# Mutating a minibinder against a DUF4268 protein

The target is a DUF4268 domain-containing protein from the Terrabacteria group.

Target sequence: MAARGKGVGVLTRRDFFGDLADAARRQLPVERQEFETRQTMNLLKVHYGANYRIHYEIWINAEKQQIEVGLHFEDGPASTARLLTHFDAAILEIKHELGAQVELERWTLSWGHLFELHEVEPLTPLFAEQLAGRLVRFIDVLQPMLEEGYELGLAPRTPHPSTFHERFRGRGRRG

Starting binder, 65 residues: MEYKEIFLRSSRDKQKRVLSRLIDDYFEDDPEAIEALNEILEDPTDEKIEEFFNKFGDELEEILV

Folding the sequences together gives this model.
Amino acid sequence: MAARGKGVGVLTRRDFFGDLADAARRQLPVERQEFETRQTMNLLKVHYGANYRIHYEIWINAEKQQIEVGLHFEDGPASTARLLTHFDAAILEIKHELGAQVELERWTLSWGHLFELHEVEPLTPLFAEQLAGRLVRFIDVLQPMLEEGYELGLAPRTPHPSTFHERFRGRGRRG
Amino acid sequence: MEYKEIFLRSSRDKQKRVLSRLIDDYFEDDPEAIEALNEILEDPTDEKIEEFFNKFGDELEEILV
Repeated sequence: MAARGKGVGVLTRRDFFGDLADAARRQLPVERQEFETRQTMNLLKVHYGANYRIHYEIWINAEKQQIEVGLHFEDGPASTARLLTHFDAAILEIKHELGAQVELERWTLSWGHLFELHEVEPLTPLFAEQLAGRLVRFIDVLQPMLEEGYELGLAPRTPHPSTFHERFRGRGRRG
Repeated sequence: MEYKEIFLRSSRDKQKRVLSRLIDDYFEDDPEAIEALNEILEDPTDEKIEEFFNKFGDELEEILV
């Protein structure tokens, strides 16, 4: 007895996020494939253009045993408030396209997000593909609305300056 | 200090979400901050949270404002 499940693709978080980002890139139309990513241990961010503070993300929230898929507004309270109003005006269309489970929330004065929650599952390539599918749907539906927001001046295309981030130029060394 | 007071009036669940996100995103290269945040997550109190905001106030203002 006691064959162990081996070789089933339970991935490290790093490889899981890599697979997820690769799958999302492949599923997107070519004009959306040029996004940048940033990873931490539990967080994958995806953004277009220079304003990395407004980004899509997959967050493995160990505290709550949940995974969030979302679009985050984190470039200061004024742009966050304006973007929240902008997306709220379209919330019925967004729920129609993405599902009723998608919610828009002000998280802090400076942070807002439009998001959905998933239960944590083993971090397999199949699960990465499933979450990538949702990320792709978020991008497909929300990125045109976000670009309209930039055109209307609701958020800057470059992030507000931050001395915190400027202290870690180059490769992002750890401390 | 408006954002600190709003934060302190939030539920413990929301506080833990924000603090967990700070660990995972903004303070990953600061072991002192990570240690303090983990101590709050293990046993949150207003006093620990205020101490963190006081000690890392400049960083938190740049992150949250």

Every structure here is computed, and every verdict on binding comes from a prediction of the interface rather than a measurement.

## Helix 2 and the following loop

The first mutant of the starting design, our initial reference, is R21->L, and the predicted outcome is a steep decline. In helix 2 of the binder, R21 lies against target L43, W59, W107 and W111 and forms salt bridges with E57 and E74. The mutant has no reliable pose. Leucine keeps some hydrophobic bulk but probably lacks the reach and charge this site needs.

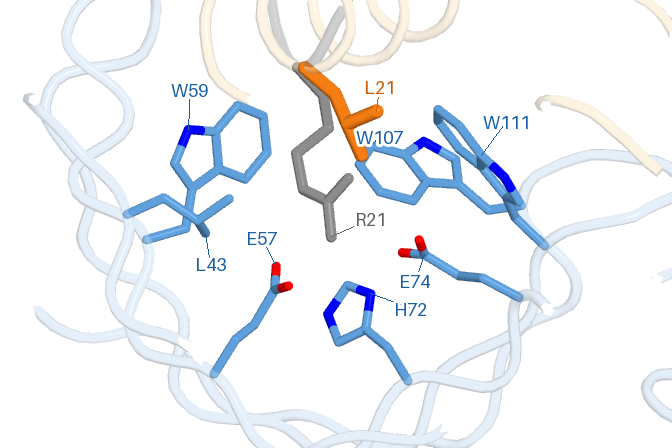
R21->L on the reference pose near target E57, W59, E74, W107 and W111, with the old side chain gray, the new one orange and target residues blue. Each close-up shows one of several predicted models, with close polar atoms joined by dashes; the text follows the consensus of the predictions, so the two can differ.

In a word, the prediction for D24->Q/I63->V is worse, and by a wide margin. Binder D24 hydrogen-bonds to target N42 and W59, and through its backbone to T40, while I63 in helix 4 rests on target W111. Again no dependable pose emerges. A longer glutamine could misplace the hydrogen bonds and a smaller valine could loosen the packing, but the two effects cannot be separated.

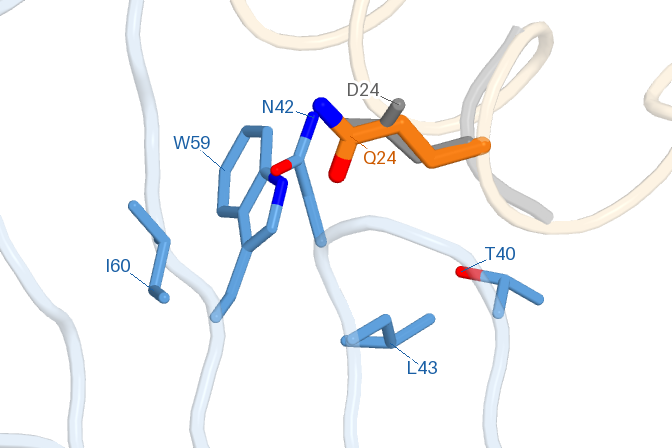
D24->Q laid onto the reference pose, with target T40, N42, L43 and W59.

Summary for E28->V: a neutral change in predicted binding. This binder loop residue gives up a salt bridge to target R38 and packing against T40, and valine makes no lasting contact in their place. Both interactions appear dispensable.

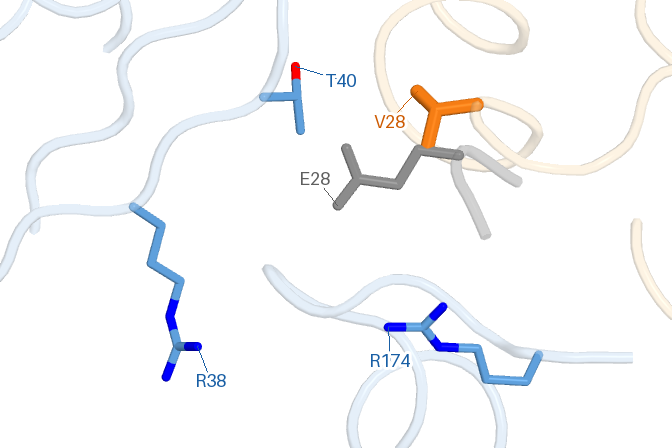
E28->V beside target R38, T40 and R174.

## Helices 4 and 1

With E62->L, recognition of the target is expected to continue much as before. Binder E62 hydrogen-bonds to target S162, T163 and the F164 backbone, whereas leucine only grazes S162. Those bonds may gain little over the ones glutamate could make with water.

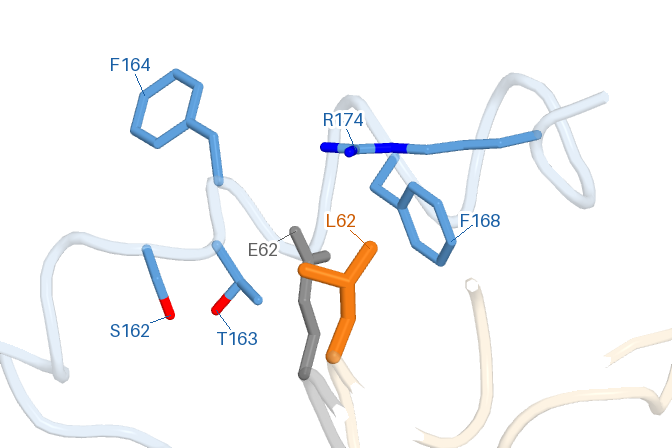
E62->L near target S162, T163 and F164.

The next mutation is I6->F, and the computed outcome is a large improvement. In helix 1, binder I6 has no persistent target contact, but phenylalanine reaches target R106, T108 and L109. Binder K14 also gains a salt bridge to target E105. The larger ring plausibly extends the interface over unused surface. This mutant becomes the reference.

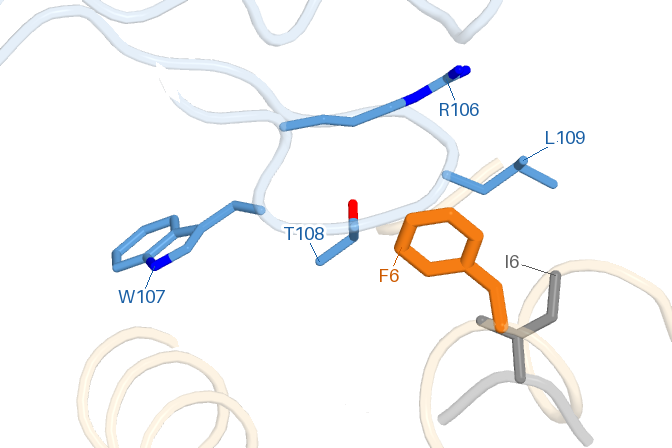
I6->F alongside target R106, W107, T108 and L109.

E59->Q is best summed up as neutral in the prediction. Binder E59 pairs with target R167 in the starting design, but in the present reference it holds no stable contact, and neither does glutamine. The charge seems unnecessary, and the reference stays.

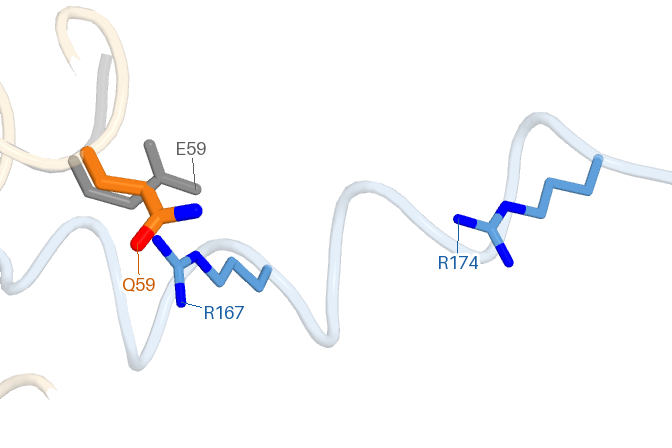
E59->Q with target R167 and R174.

## Around the target's tryptophans

For S20->A, the summary is no real change in modelled binding. Serine and alanine both sit against target W59, so the binder's hydroxyl apparently adds little here.

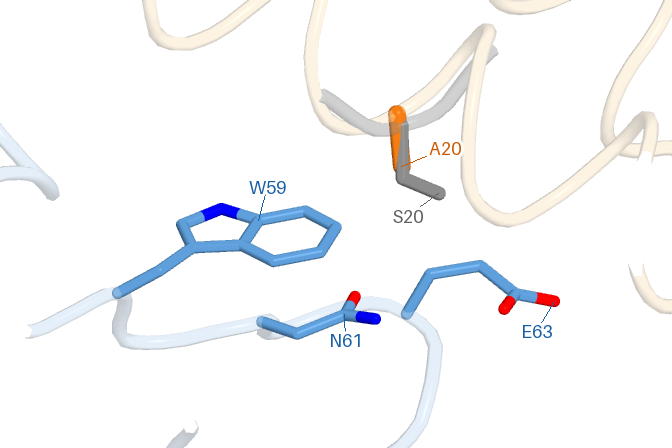
S20->A next to target W59, N61 and E63.

Should K16->M/R17->M be made, recognition is predicted to deteriorate sharply. Binder K16 only brushes target E63, and M16 loses even that. R17 forms a salt bridge with target E105 and leans on W107, while M17 turns to target W59 and K64. Removing two positive charges near acidic residues may be the cost, though neither mutation is tested alone.

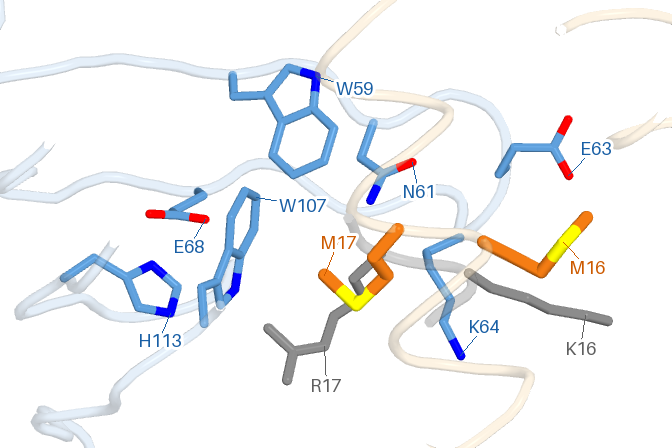
K16->M/R17->M among target W59, E63, K64 and W107.

Near the binder's C-terminus, L64->N leaves predicted binding about the same. Leucine contacts target T108 and W111, with a backbone hydrogen bond to S110. Asparagine keeps that bond, adds another from its backbone to W111 and touches G76, while binder V65 settles against W111. The new contacts may offset the lost leucine packing.

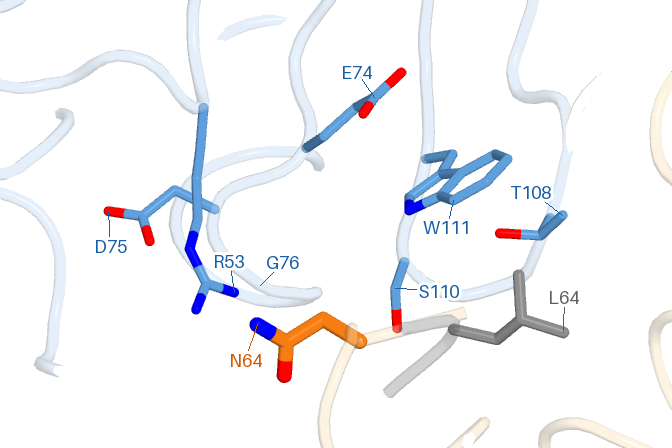
L64->N with target G76, T108, S110 and W111.

One word for R21->G, as computed, is worse, and heavily so. Glycine gives up arginine's salt bridges and nearly all its packing, scarcely reaching target K45 and W111. The pose shifts, and binder K14 and R17 both lose their bridges to target E105. Together with the leucine mutant, this suggests that R21 anchors the binder by combining a long stem with a charged tip.

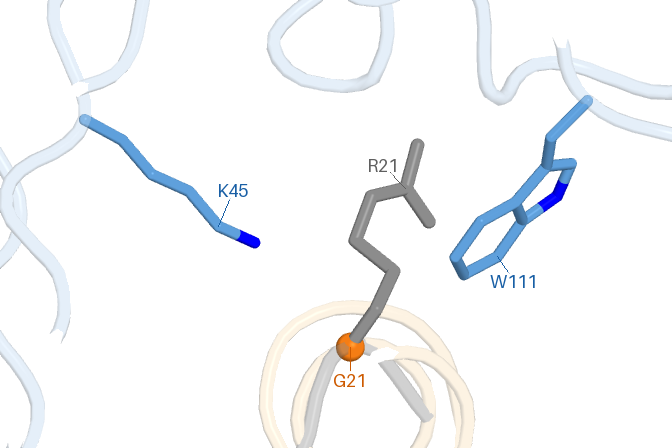
R21->G near target K45 and W111, with the old binder laid onto the new pose.

Summary for V18->I: a major predicted setback. Binder V18 fits against target W107, T108 and W111. Isoleucine keeps the first two but loses W111, and binder D24 slips off target L43. The extra carbon may crowd a snug site, although these small contact changes hardly explain the size of the drop.

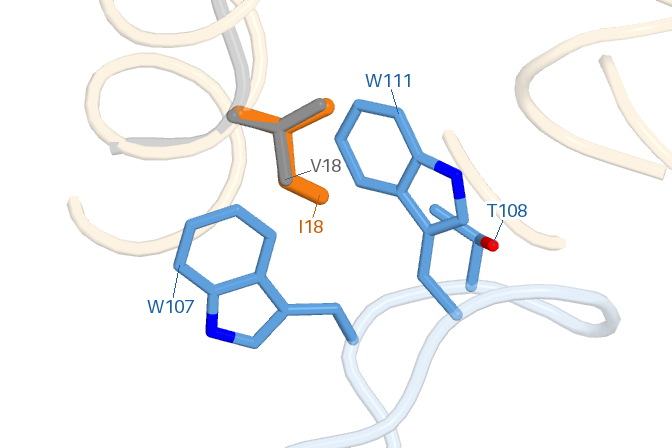
V18->I against target W107, T108 and W111.

## The flanks of the interface

With E59->W, modelled recognition carries on essentially unaltered. The binder's new tryptophan lies on target F164, where glutamate had no firm contact. Meanwhile binder Y26 trades its contacts with target E74 and W111 for one with F168. The gains and losses may cancel, and the mutation is not kept.

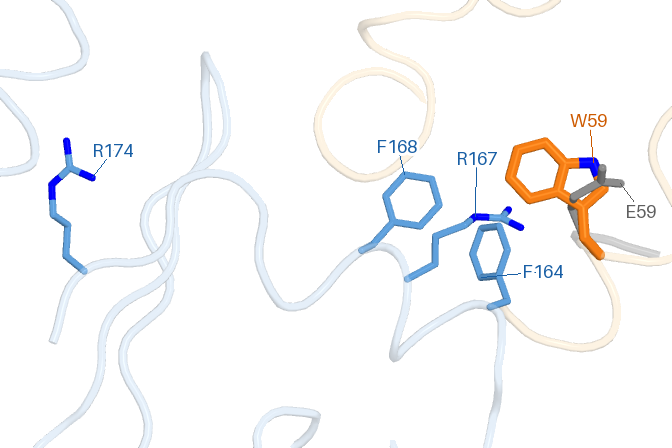
E59->W near target F164, R167 and F168.

Two mutations are made in helix 3, E32->R/L41->K, and predicted binding improves. Binder position 32 stays clear of the target with either residue. K41, unlike leucine, reaches target E63 and forms a salt bridge. That bridge is a plausible cause, but both mutations make the binder more positive and neither is isolated. The pair goes into the reference.

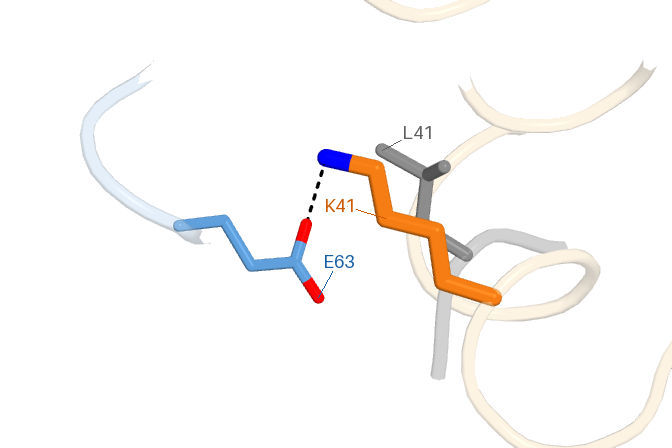
L41->K beside target E63.

The one-word forecast for D25->H/V65->P is worse, by a long way. Binder H25 still touches target L43, but has a hydrogen bond to K45 where aspartate had a salt bridge. At the terminus, proline packs against target R53 and H160, where valine made only glancing contacts. Binder R21 also loses a hydrogen bond to target H55. The missing charge, proline's constrained backbone or both could be responsible.

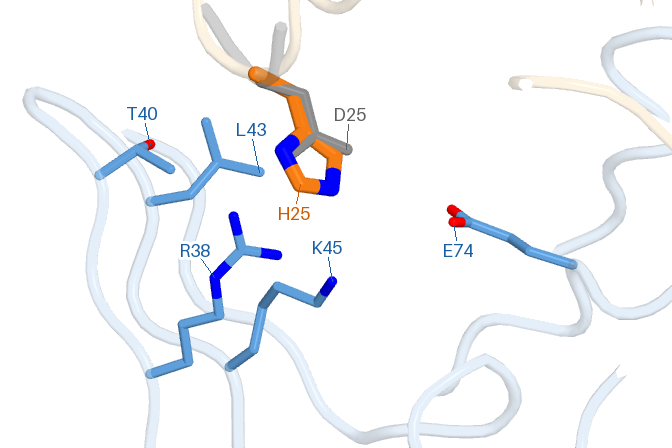
D25->H with target L43, K45 and E74.

Y26->M comes out as a neutral change in the prediction. Binder Y26 nestles against target F164, H165 and F168 and hydrogen-bonds to H165, whereas methionine makes no sustained contact. The pose shifts, and binder S20 and E62 find hydrogen bonds to target E63 and S110, respectively, perhaps compensating. The reference keeps tyrosine.

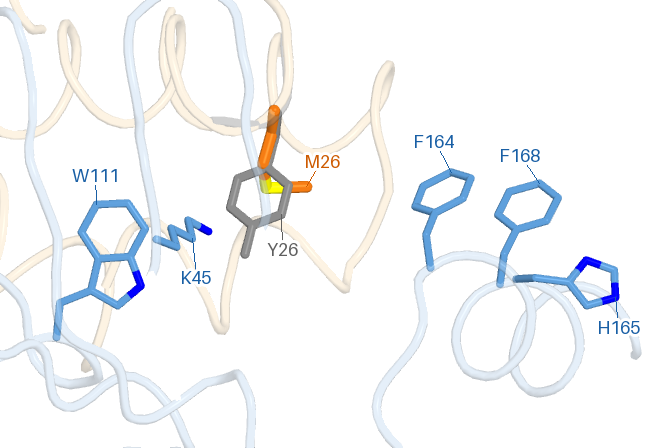
Y26->M near target W111, F164, H165 and F168.

## The binder's tail

Once L64->F is made, recognition is expected to improve. In this reference, binder L64 touches target W111 and bonds through its backbone to S110. Phenylalanine keeps both interactions and also packs against T108 and S110. Since asparagine is tolerated here, hydrophobicity seems optional, but a broad ring probably covers this loop more fully. The mutation is kept.

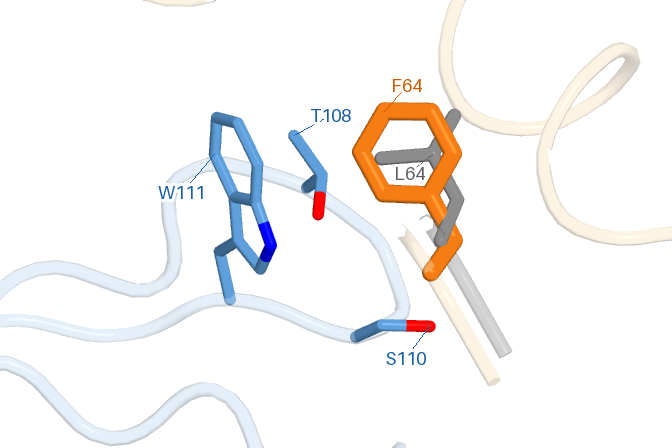
L64->F against target T108, S110 and W111.

## The resulting design

The best design carries I6->F/E32->R/L41->K/L64->F. It has a confidently modelled interface and is predicted to bind far better than the start.

Final sequence: MEYKEFFLRSSRDKQKRVLSRLIDDYFEDDPRAIEALNEIKEDPTDEKIEEFFNKFGDELEEIFV

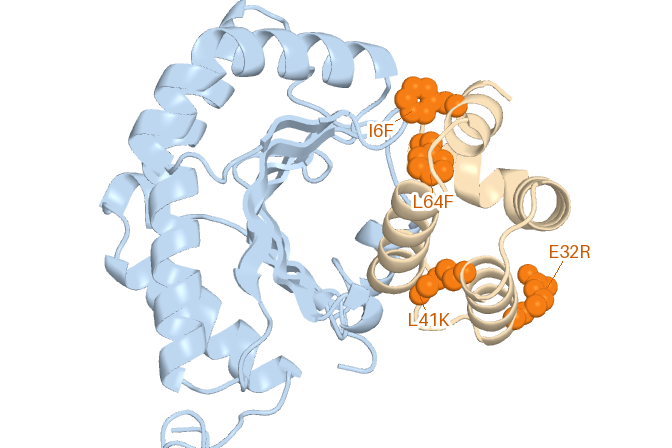
The whole final complex, with the target pale blue, the binder pale orange and side chains that differ from the start as orange spheres.

## What this target wants

The predictions favor a helix laid against target W59, W107 and W111, with arginine at binder position 21 reaching target E57 and E74 and a compact valine at 18. They also favor phenylalanines at binder positions 6 and 64, covering the target stretch from R106 to W111.

On evidence from paired mutations only, they favor keeping binder K16/R17, D24/I63 and D25/V65, and adding R32/K41, with the lysine facing target E63. Binder positions 20, 26, 28, 59 and 62 tolerate the substitutions tried, without gain.

The changes to avoid, as modelled, are leucine or glycine at 21, isoleucine at 18, and the paired replacements that strip charge from helix 2.